Swapping residues in a nanobody against a ferredoxin

The nanobody covers an acidic loop and the adjoining helix of a 2Fe-2S ferredoxin from Nitrospirota. An exposed phenylalanine sits among the negative charges, and a nearby loop offers a proline and a tryptophan. All structures and binding effects described here are computed, and none is measured.

Target sequence: MSMPHVTFLHSQGRSGSVPRNTTLLDAAKELGFPLNHDCGGNASCTTCRVEVQSGGEHLSEIDFEEQDLLDREALSEPWHRLGCQAKVLGDVIVKVPETKWAAPTTEKSEAQGVDIR

Starting nanobody: QVQLVESGGGLVQAGGSLRLSCAASGSISNLRRAGWYRQAPGKQREVVATSKSDKPPDYADSVKGRFTISRDNDKNTVDLQMNNLKPEDTADYYCRALFRLPGGLYPTYWGQGTQVTVSS

Structure prediction before any mutation:
């Protein structure tokens, strides 16, 4: 049983192997990459979004619910996925946007060396 | 590039039936999901039924038991059979298709819509 290799392209990016059927969000947690997930992974926001670079056929198929949320936020390009919904089934490389969203007050102010908030 | 064209809408009395059809104008060999949405005046667009290649279709609670989605690979269509229609089913109905391209990319396409009016 081979373990999928996941690469998160980002200035603080990580890569490594995770169990099959791990979401990209959980893979990020296992690899120590702080992928945003303001809604806690409940598919009610897009802060965990990633952009597929290669190996997108190795992610679980997008459902209309995920697509509807992305469309609502004007993220309808075909390479967008929500990290909390996409399960890893094989090797994949995703790009994580460097952008920041409005943060919860307490946790973001500690997490960052980020000056802006 | 795929175009989706809906047909079969119209005026029908409550309790009647209509069959909507969604024809695709390109290759559908990569079609992974198809569905019907509707939008009533002044309301948000909502999903009505979805067809999945490897699982039973899903339906909105308001249409379960009355509507049936089916896929006809020979005709390259996705159909919605609507039985026991009610005035609250009055809406513009839209076909949606999700395709899989090489590299696991999922472009999605919408039809232009077909109007269904159910009169009492």
């Amino acid at each position: 049983m081979s373990m999928p290799h996941v690469t998160f392209l980002h200035s603080q990016g990580r890569s490594g192997s995770v169990p099959r059927n791990t979401t990209l969000l959980d893979a990020a947690k296992e690899l120590g990459f702080p992928l945003n997930h303001d809604c806690g992974g409940n598919a009610s926001c897009t802060t965990c979004r990633v952009e597929v670079q290669s190996g997108g056929e190795h992610l679980s198929e997008i459902d209309f619910e995920e697509q509807d949320l992305l469309d609502r936020e004007a993220l309808s390009e075909p390479w967008h996925r929500l990290g909390c919904q996409a399960k890893v089934l094989g090797d994949v490389i995703v790009k994580v946007p460097e952008t920041k969203w409005a943060a919860p007050t307490t946790e973001k102010s500690e997490a960052q060396g980020v000056d802006i908030r | 590039q795929v175009q989706l064209v809906e047909s079969g809408g119209g005026l029908v009395q409550a309790g009647g039936s209509l069959r909507l059809s969604c024809a695709a104008s390109g290759s559908i060999s990569n079609l992974r999901r198809a569905g019907w949405y509707r939008q009533a005046p002044g309301k948000q667009r909502e999903v009505v039924a979805t067809s999945k290649s490897d699982k039973p279709p899903d339906y909105a609670d308001s249409v379960k038991g009355r509507f049936t989605i089916s896929r006809d690979n020979d005709k390259n269509t996705v159909d919605l059979q609507m039985n026991n229609l009610k005035p609250e089913d009055t809406a513009d109905y839209y076909c949606r298709a999700l395709f899989r391209l090489p590299g696991g990319l999922y472009p999605t396409y919408w039809g232009q819509g077909t109007q269904v009016t159910v009169s009492s």

Residues are numbered sequentially along each chain, without an antibody numbering scheme. At the start, the binder's CDR1 faces target E61 and F64, its framework Y37 hydrogen-bonds to target D68, and its CDR3 stretches from the helix to target P78 and W79. Every swap is in the binder. Each candidate is built on and compared with the baseline, the best design so far.

1. The first candidate combines R33Y and L105T. In CDR1, R33 forms a salt bridge with target E61 and leans on F64, while L105 in CDR3 rests against target P78 and W79. The thing to know about this pair is that it is predicted to weaken the interaction. No reliable bound arrangement emerges. Losing either the charge or the hydrophobic bulk could be responsible.

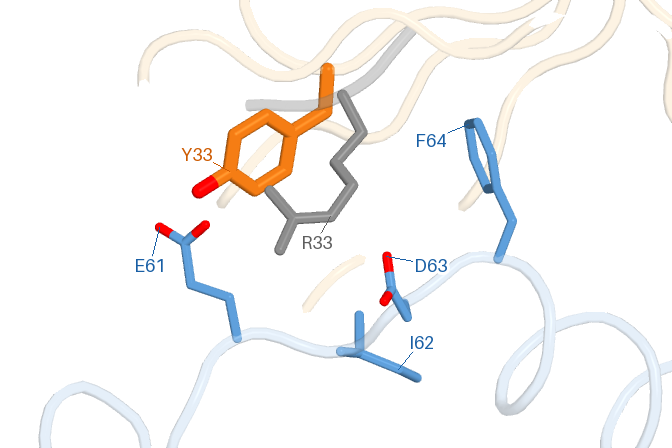
R33Y, laid onto the earlier design's pose near target E61, I62, D63 and F64, with the old side chain gray, the new one orange and target residues blue. Throughout, dashed lines are the polar contacts of just the one model drawn; the text goes by what most predictions agree on, which may be fewer bonds.

2. L98I changes a CDR3 leucine lying against target I62 and F64. According to the prediction, it makes the binder far better at holding the target. Isoleucine keeps those neighbors and adds target Q67, while binder L105 gains target V52 and binder R32 fits less closely against target E61. Branching nearer the backbone may seat the loop better while preserving its hydrophobic character. L98I enters the baseline.

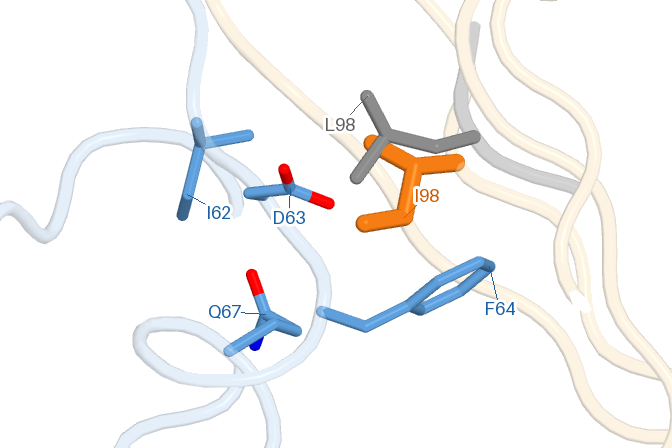
L98I beside target I62, D63, F64 and Q67.

3. K52Q replaces a CDR2 lysine that forms a salt bridge with target D63. If it is introduced, the predicted verdict for binding is a large impairment. The candidate cannot be placed on the target with confidence. With the neighboring binder residues as they are, neutral glutamine probably cannot make up for the lost charge pair. The baseline stands.

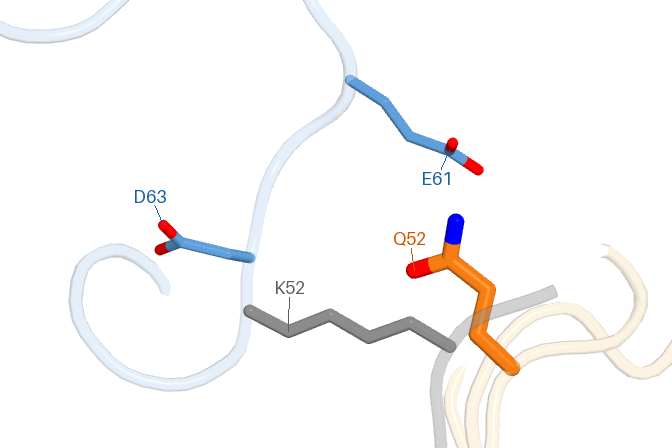
K52Q with target E61 and D63.

4. R32L comes with G103A. In CDR1, R32 pairs with target E61, and the backbone of G103 in CDR3 hydrogen-bonds to that of target G56. These swaps are predicted to leave the interaction about where it was. L32 rests against E61, and A103 only grazes target V52, G56 and E57. Binder L105 and Y106 also lose their close fit to target V52 and E61, respectively. The contacts do not explain why these losses cost so little, and neither swap is kept.

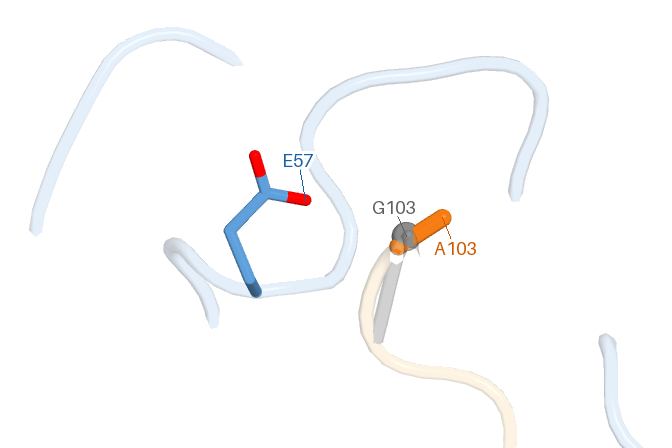
G103A near target E57.

5. L105M and Y106F change adjacent CDR3 residues. L105 covers target V52, P78 and W79, while Y106 lies along target E61 and I62 and shares a backbone hydrogen bond with P78. According to the prediction, the pair makes the binder far worse at holding the target. No dependable complex results. Methionine's flexibility or the missing tyrosine hydroxyl may matter, but their effects cannot be separated.

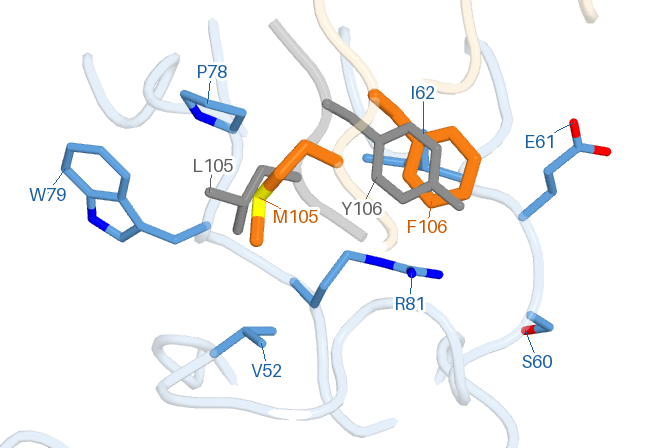
Y106F and L105M among target V52, S60, E61, I62, P78, W79 and R81.

6. Y106E changes that same tyrosine alone, with its ring against target E61 and I62. If it is introduced, the expected verdict is a large impairment. The binder's position becomes uncertain. Glutamate removes the ring and brings negative charge toward an acidic loop, both plausible costs.

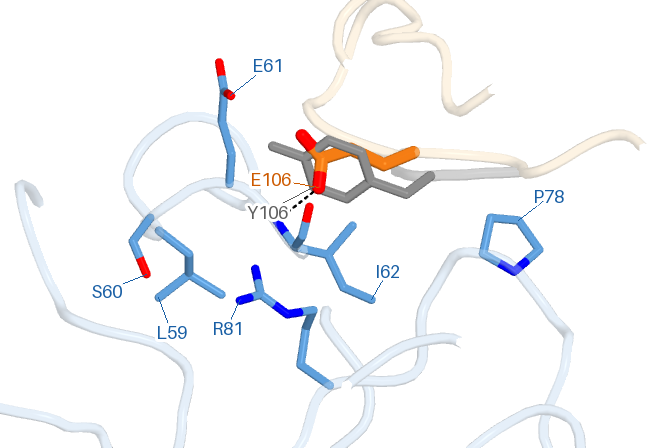
Y106E with target L59, S60, E61, I62, P78 and R81.

7. A34M is paired with G104I. A34 in CDR1 only brushes target F64, and G104 in CDR3 just reaches target G56 and E57. The thing to know about these swaps is that they greatly weaken the predicted interaction. No convincing binding geometry appears. Either site may lack room for a larger residue, and the CDR3 turn may need glycine's backbone freedom.

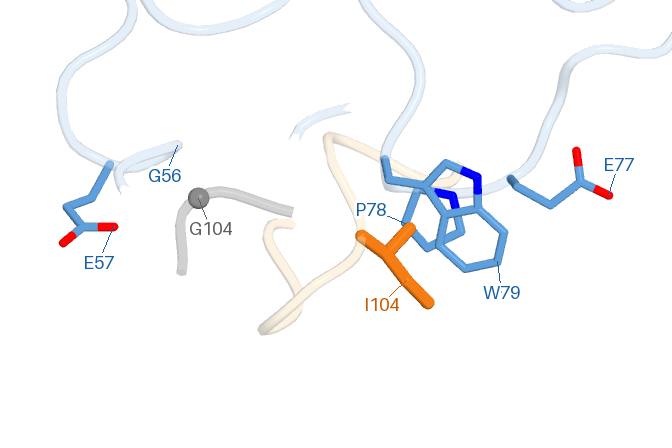
G104I, laid onto the earlier design's pose, near target G56, E57, E77, P78 and W79.

8. G104V and L105S alter the glycine skimming target G56 and E57 and the leucine covering target V52, P78 and W79. The prediction makes this binder far worse at holding the target, with no trustworthy placement. Valine may strain the turn, and small, polar serine would leave much of the hydrophobic patch uncovered.

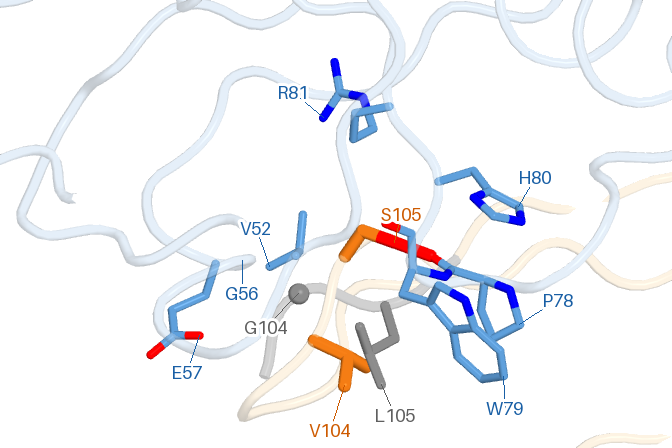
L105S and G104V with target V52, G56, E57, P78, W79, H80 and R81.

9. R96H and R100Y replace CDR3 arginines. R96 lies against target F64 and Q67 and forms salt bridges with D68 and D71, whereas R100 now only skirts target E57 and E61. With both introduced, the computed verdict is a large impairment. The bound arrangement is unresolved. Histidine is shorter and mostly neutral, so it probably serves the helix aspartates poorly, though R100Y may contribute.

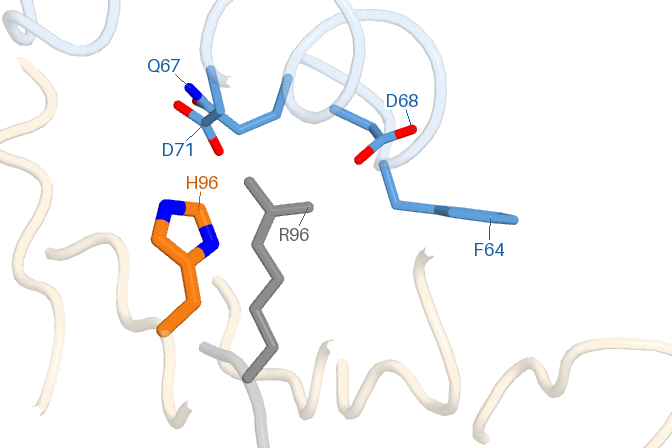
R96H facing target F64, Q67, D68 and D71.

10. R33N changes an arginine that, in this baseline, pairs with target E61 and D63 and touches F64. The thing to know about this swap is that it weakens the modelled interaction. Asparagine still meets F64 and hydrogen-bonds to the backbone of target I62, but the salt bridges go. A short polar side chain apparently offers too little in exchange.

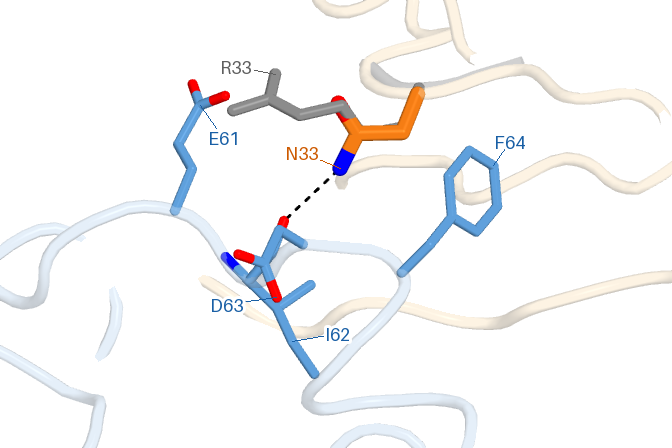
R33N beside target E61, I62, D63 and F64.

11. Y106D comes with T108V. The tyrosine meets target E61, I62 and P78, and T108, further along CDR3, sits against target Q67. According to the prediction, the pair makes the binder much worse at holding the target. No clear docking position is found. Aspartate likely shares glutamate's drawbacks at 106, and valine's own effect is unknown.

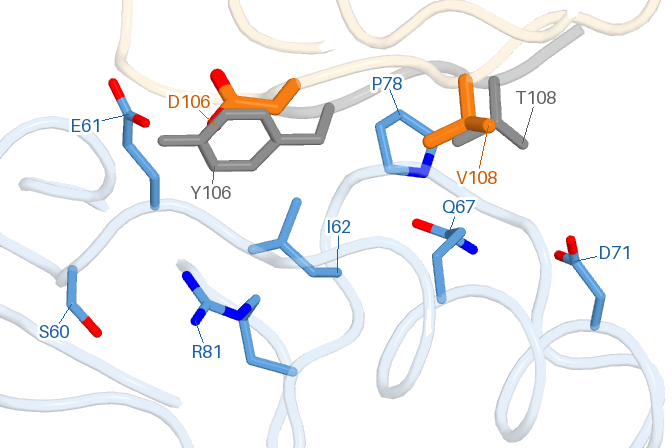
Y106D and T108V with target S60, E61, I62, Q67, D71, P78 and R81.

12. T108S removes a methyl group from the threonine next to target Q67. If it is introduced, the predicted verdict is improvement. Serine keeps that contact, and binder R33 settles closer against target D63. The smaller residue may let the binder sit more comfortably, although the contacts give little explanation. T108S joins L98I in the baseline.

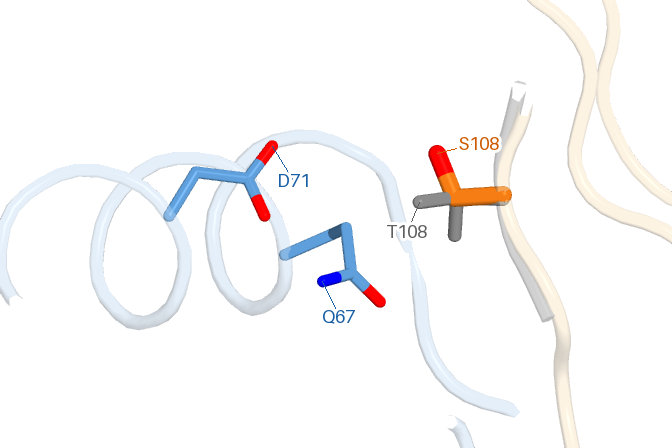
T108S near target Q67 and D71.

13. K52Q returns on the updated baseline, where the lysine still pairs with target D63. The thing to know here is that it greatly weakens the predicted interaction. Glutamine finds no lasting partner, and binder R33 loses its salt bridges to target E61 and D63. This suggests that binder positions 33 and 52 depend on each other.

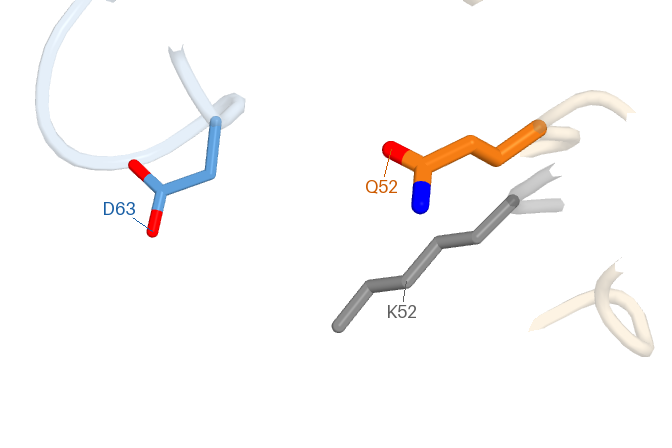
K52Q with target D63.

14. S53R changes a CDR2 serine that has no consistent contact with the target. According to the prediction, it makes the binder worse at holding the target. Arginine finds no partner either, and binder R33 loses its close fit against target D63. The cause is unclear, but extra positive charge is evidently not enough, even for an acidic target.

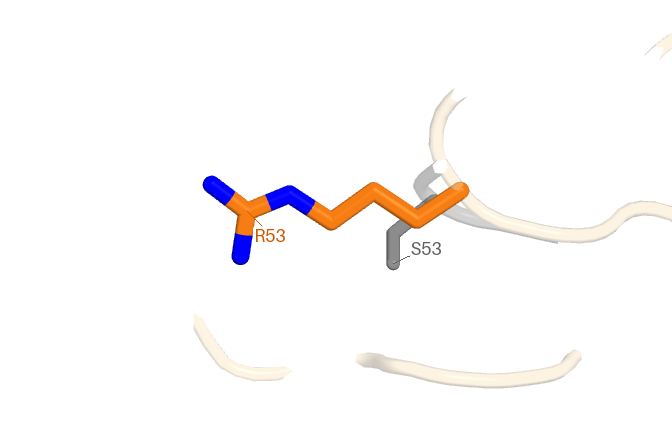
S53R, with no target residue close enough to be drawn.

15. S108P replaces the serine resting against target Q67. If it is introduced, the expected verdict is a large impairment. Proline touches target S76 instead. Binder R96 and the backbone of Y106 gain hydrogen bonds to target Q67, and binder I98 reaches target D63. These gains do not explain the result, which may reflect proline forcing CDR3 into a less favorable shape. Serine stays.

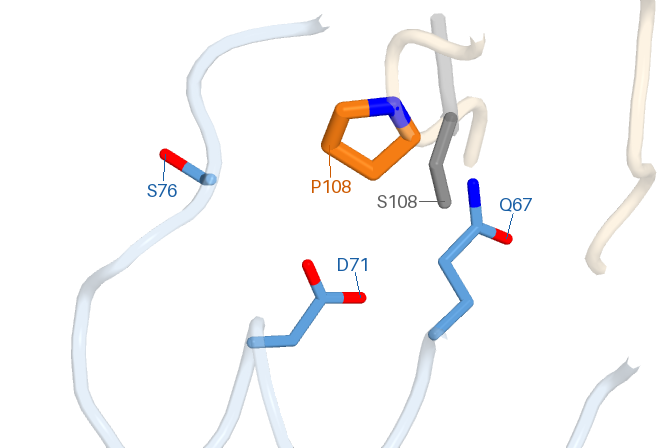
S108P with target Q67, D71 and S76.

16. G104V is combined with Y106F. The glycine lightly meets target G56 and E57, and the tyrosine contacts target E61, I62 and P78. The pair is predicted to weaken the interaction greatly, and no settled complex emerges. Each swap has already appeared in an unfavorable pair, but neither has been tested alone, so the blame remains unassigned.

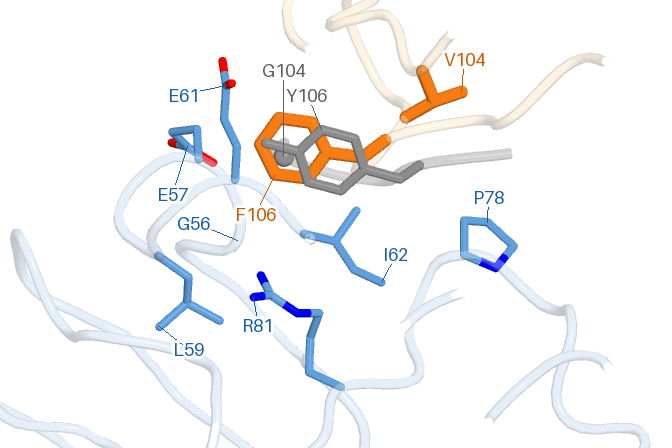
Y106F and G104V near target G56, E57, L59, E61, I62, P78 and R81.

17. R33I is introduced with K52Q. R33 forms salt bridges with target E61 and D63 and lies against D63 and F64, while K52 also pairs with D63. According to the prediction, these swaps make the binder better at holding the target. I33 nestles against target I62, D63 and F64, and Q52 both touches F64 and hydrogen-bonds to its backbone. Binder Y37 and V47 close around F64 as R96 and I98 release it. Binder K55 takes up the salt bridge to target D63, and S108 leaves target Q67. Since K52Q alone is unfavorable, the gain probably depends on isoleucine permitting a new fit around F64, although R33I is never tested by itself. Both swaps enter the baseline.

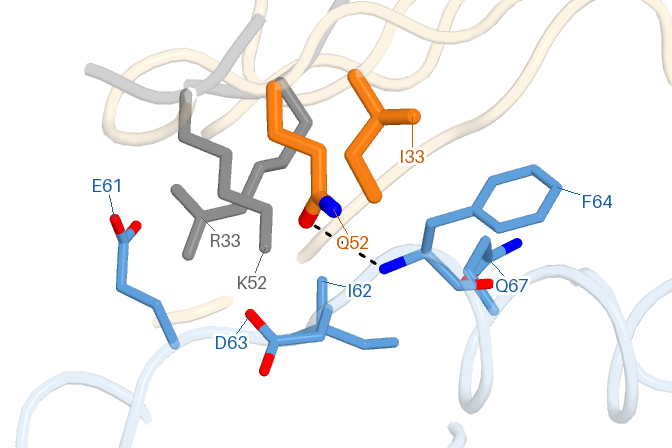
R33I and K52Q with target E61, I62, D63, F64 and Q67.

18. L105T, this time alone, changes the leucine covering target V52, P78 and W79. If it is introduced, the computed verdict is a large impairment. Threonine keeps P78 and W79 but no longer reaches V52. Candidate 4 loses that contact without evident cost, so the likelier cause is poorer hydrophobic coverage of the whole patch.

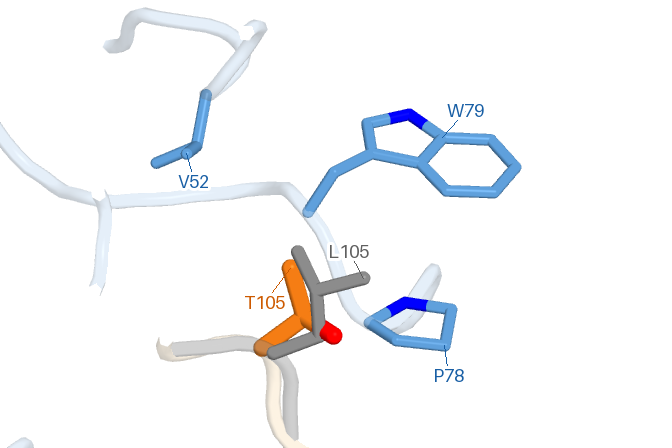
L105T against target V52, P78 and W79.

19. Y106P replaces a tyrosine that now hydrogen-bonds to target E61, rests on I62 and keeps its backbone bond with P78. The thing to know about this swap is that it greatly weakens the predicted interaction. The binder has no credible placement. Proline lacks the aromatic ring, the hydroxyl and a backbone NH, so it probably disrupts both side-chain and backbone recognition.

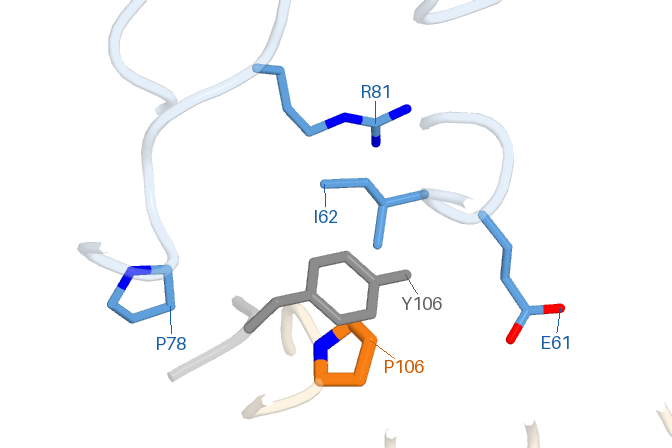
Y106P with target E61, I62, P78 and R81.

The best design overall is candidate 17, carrying R33I, K52Q, L98I and T108S. Its modelled interface is confident, and its predicted binding is far better than that of the starting nanobody.

Final nanobody: QVQLVESGGGLVQAGGSLRLSCAASGSISNLRIAGWYRQAPGKQREVVATSQSDKPPDYADSVKGRFTISRDNDKNTVDLQMNNLKPEDTADYYCRAIFRLPGGLYPSYWGQGTQVTVSS

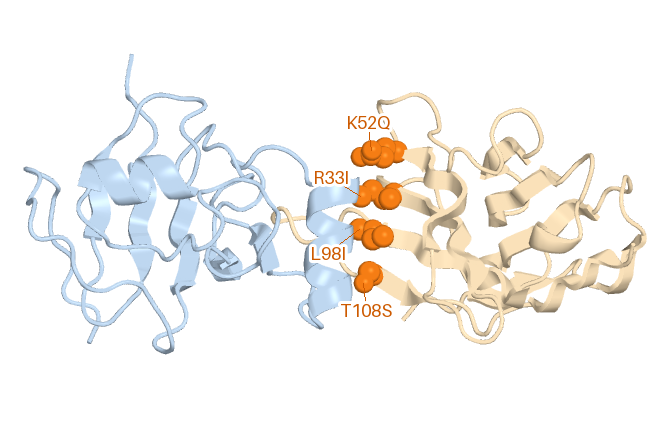
The whole final complex, with the target pale blue, the binder pale orange and side chains that differ from the start as orange spheres.

The predictions favor a snug, uncharged surround for target F64, formed by binder I33, Y37, V47, T50 and Q52. Positions 33 and 52 are best treated together, since glutamine at 52 is unfavorable while 33 remains arginine. Positive charges belong where they reach an acid: binder R32 at target E61 and D63, K55 at D63, R96 at D68 and R100 at E61. Of these, R32 appears replaceable, at least on an earlier baseline.

In CDR3, the predictions favor isoleucine at 98 beside target Q67, leucine at 105 over target V52, P78 and W79, tyrosine at 106 along target E61 and I62, and a small serine at 108. Glycine is the safer choice at 104, though the evidence comes only from paired swaps. They argue against small polar residues at 105, acids at 106, proline at 106 or 108, and added positive charge with no partner in reach.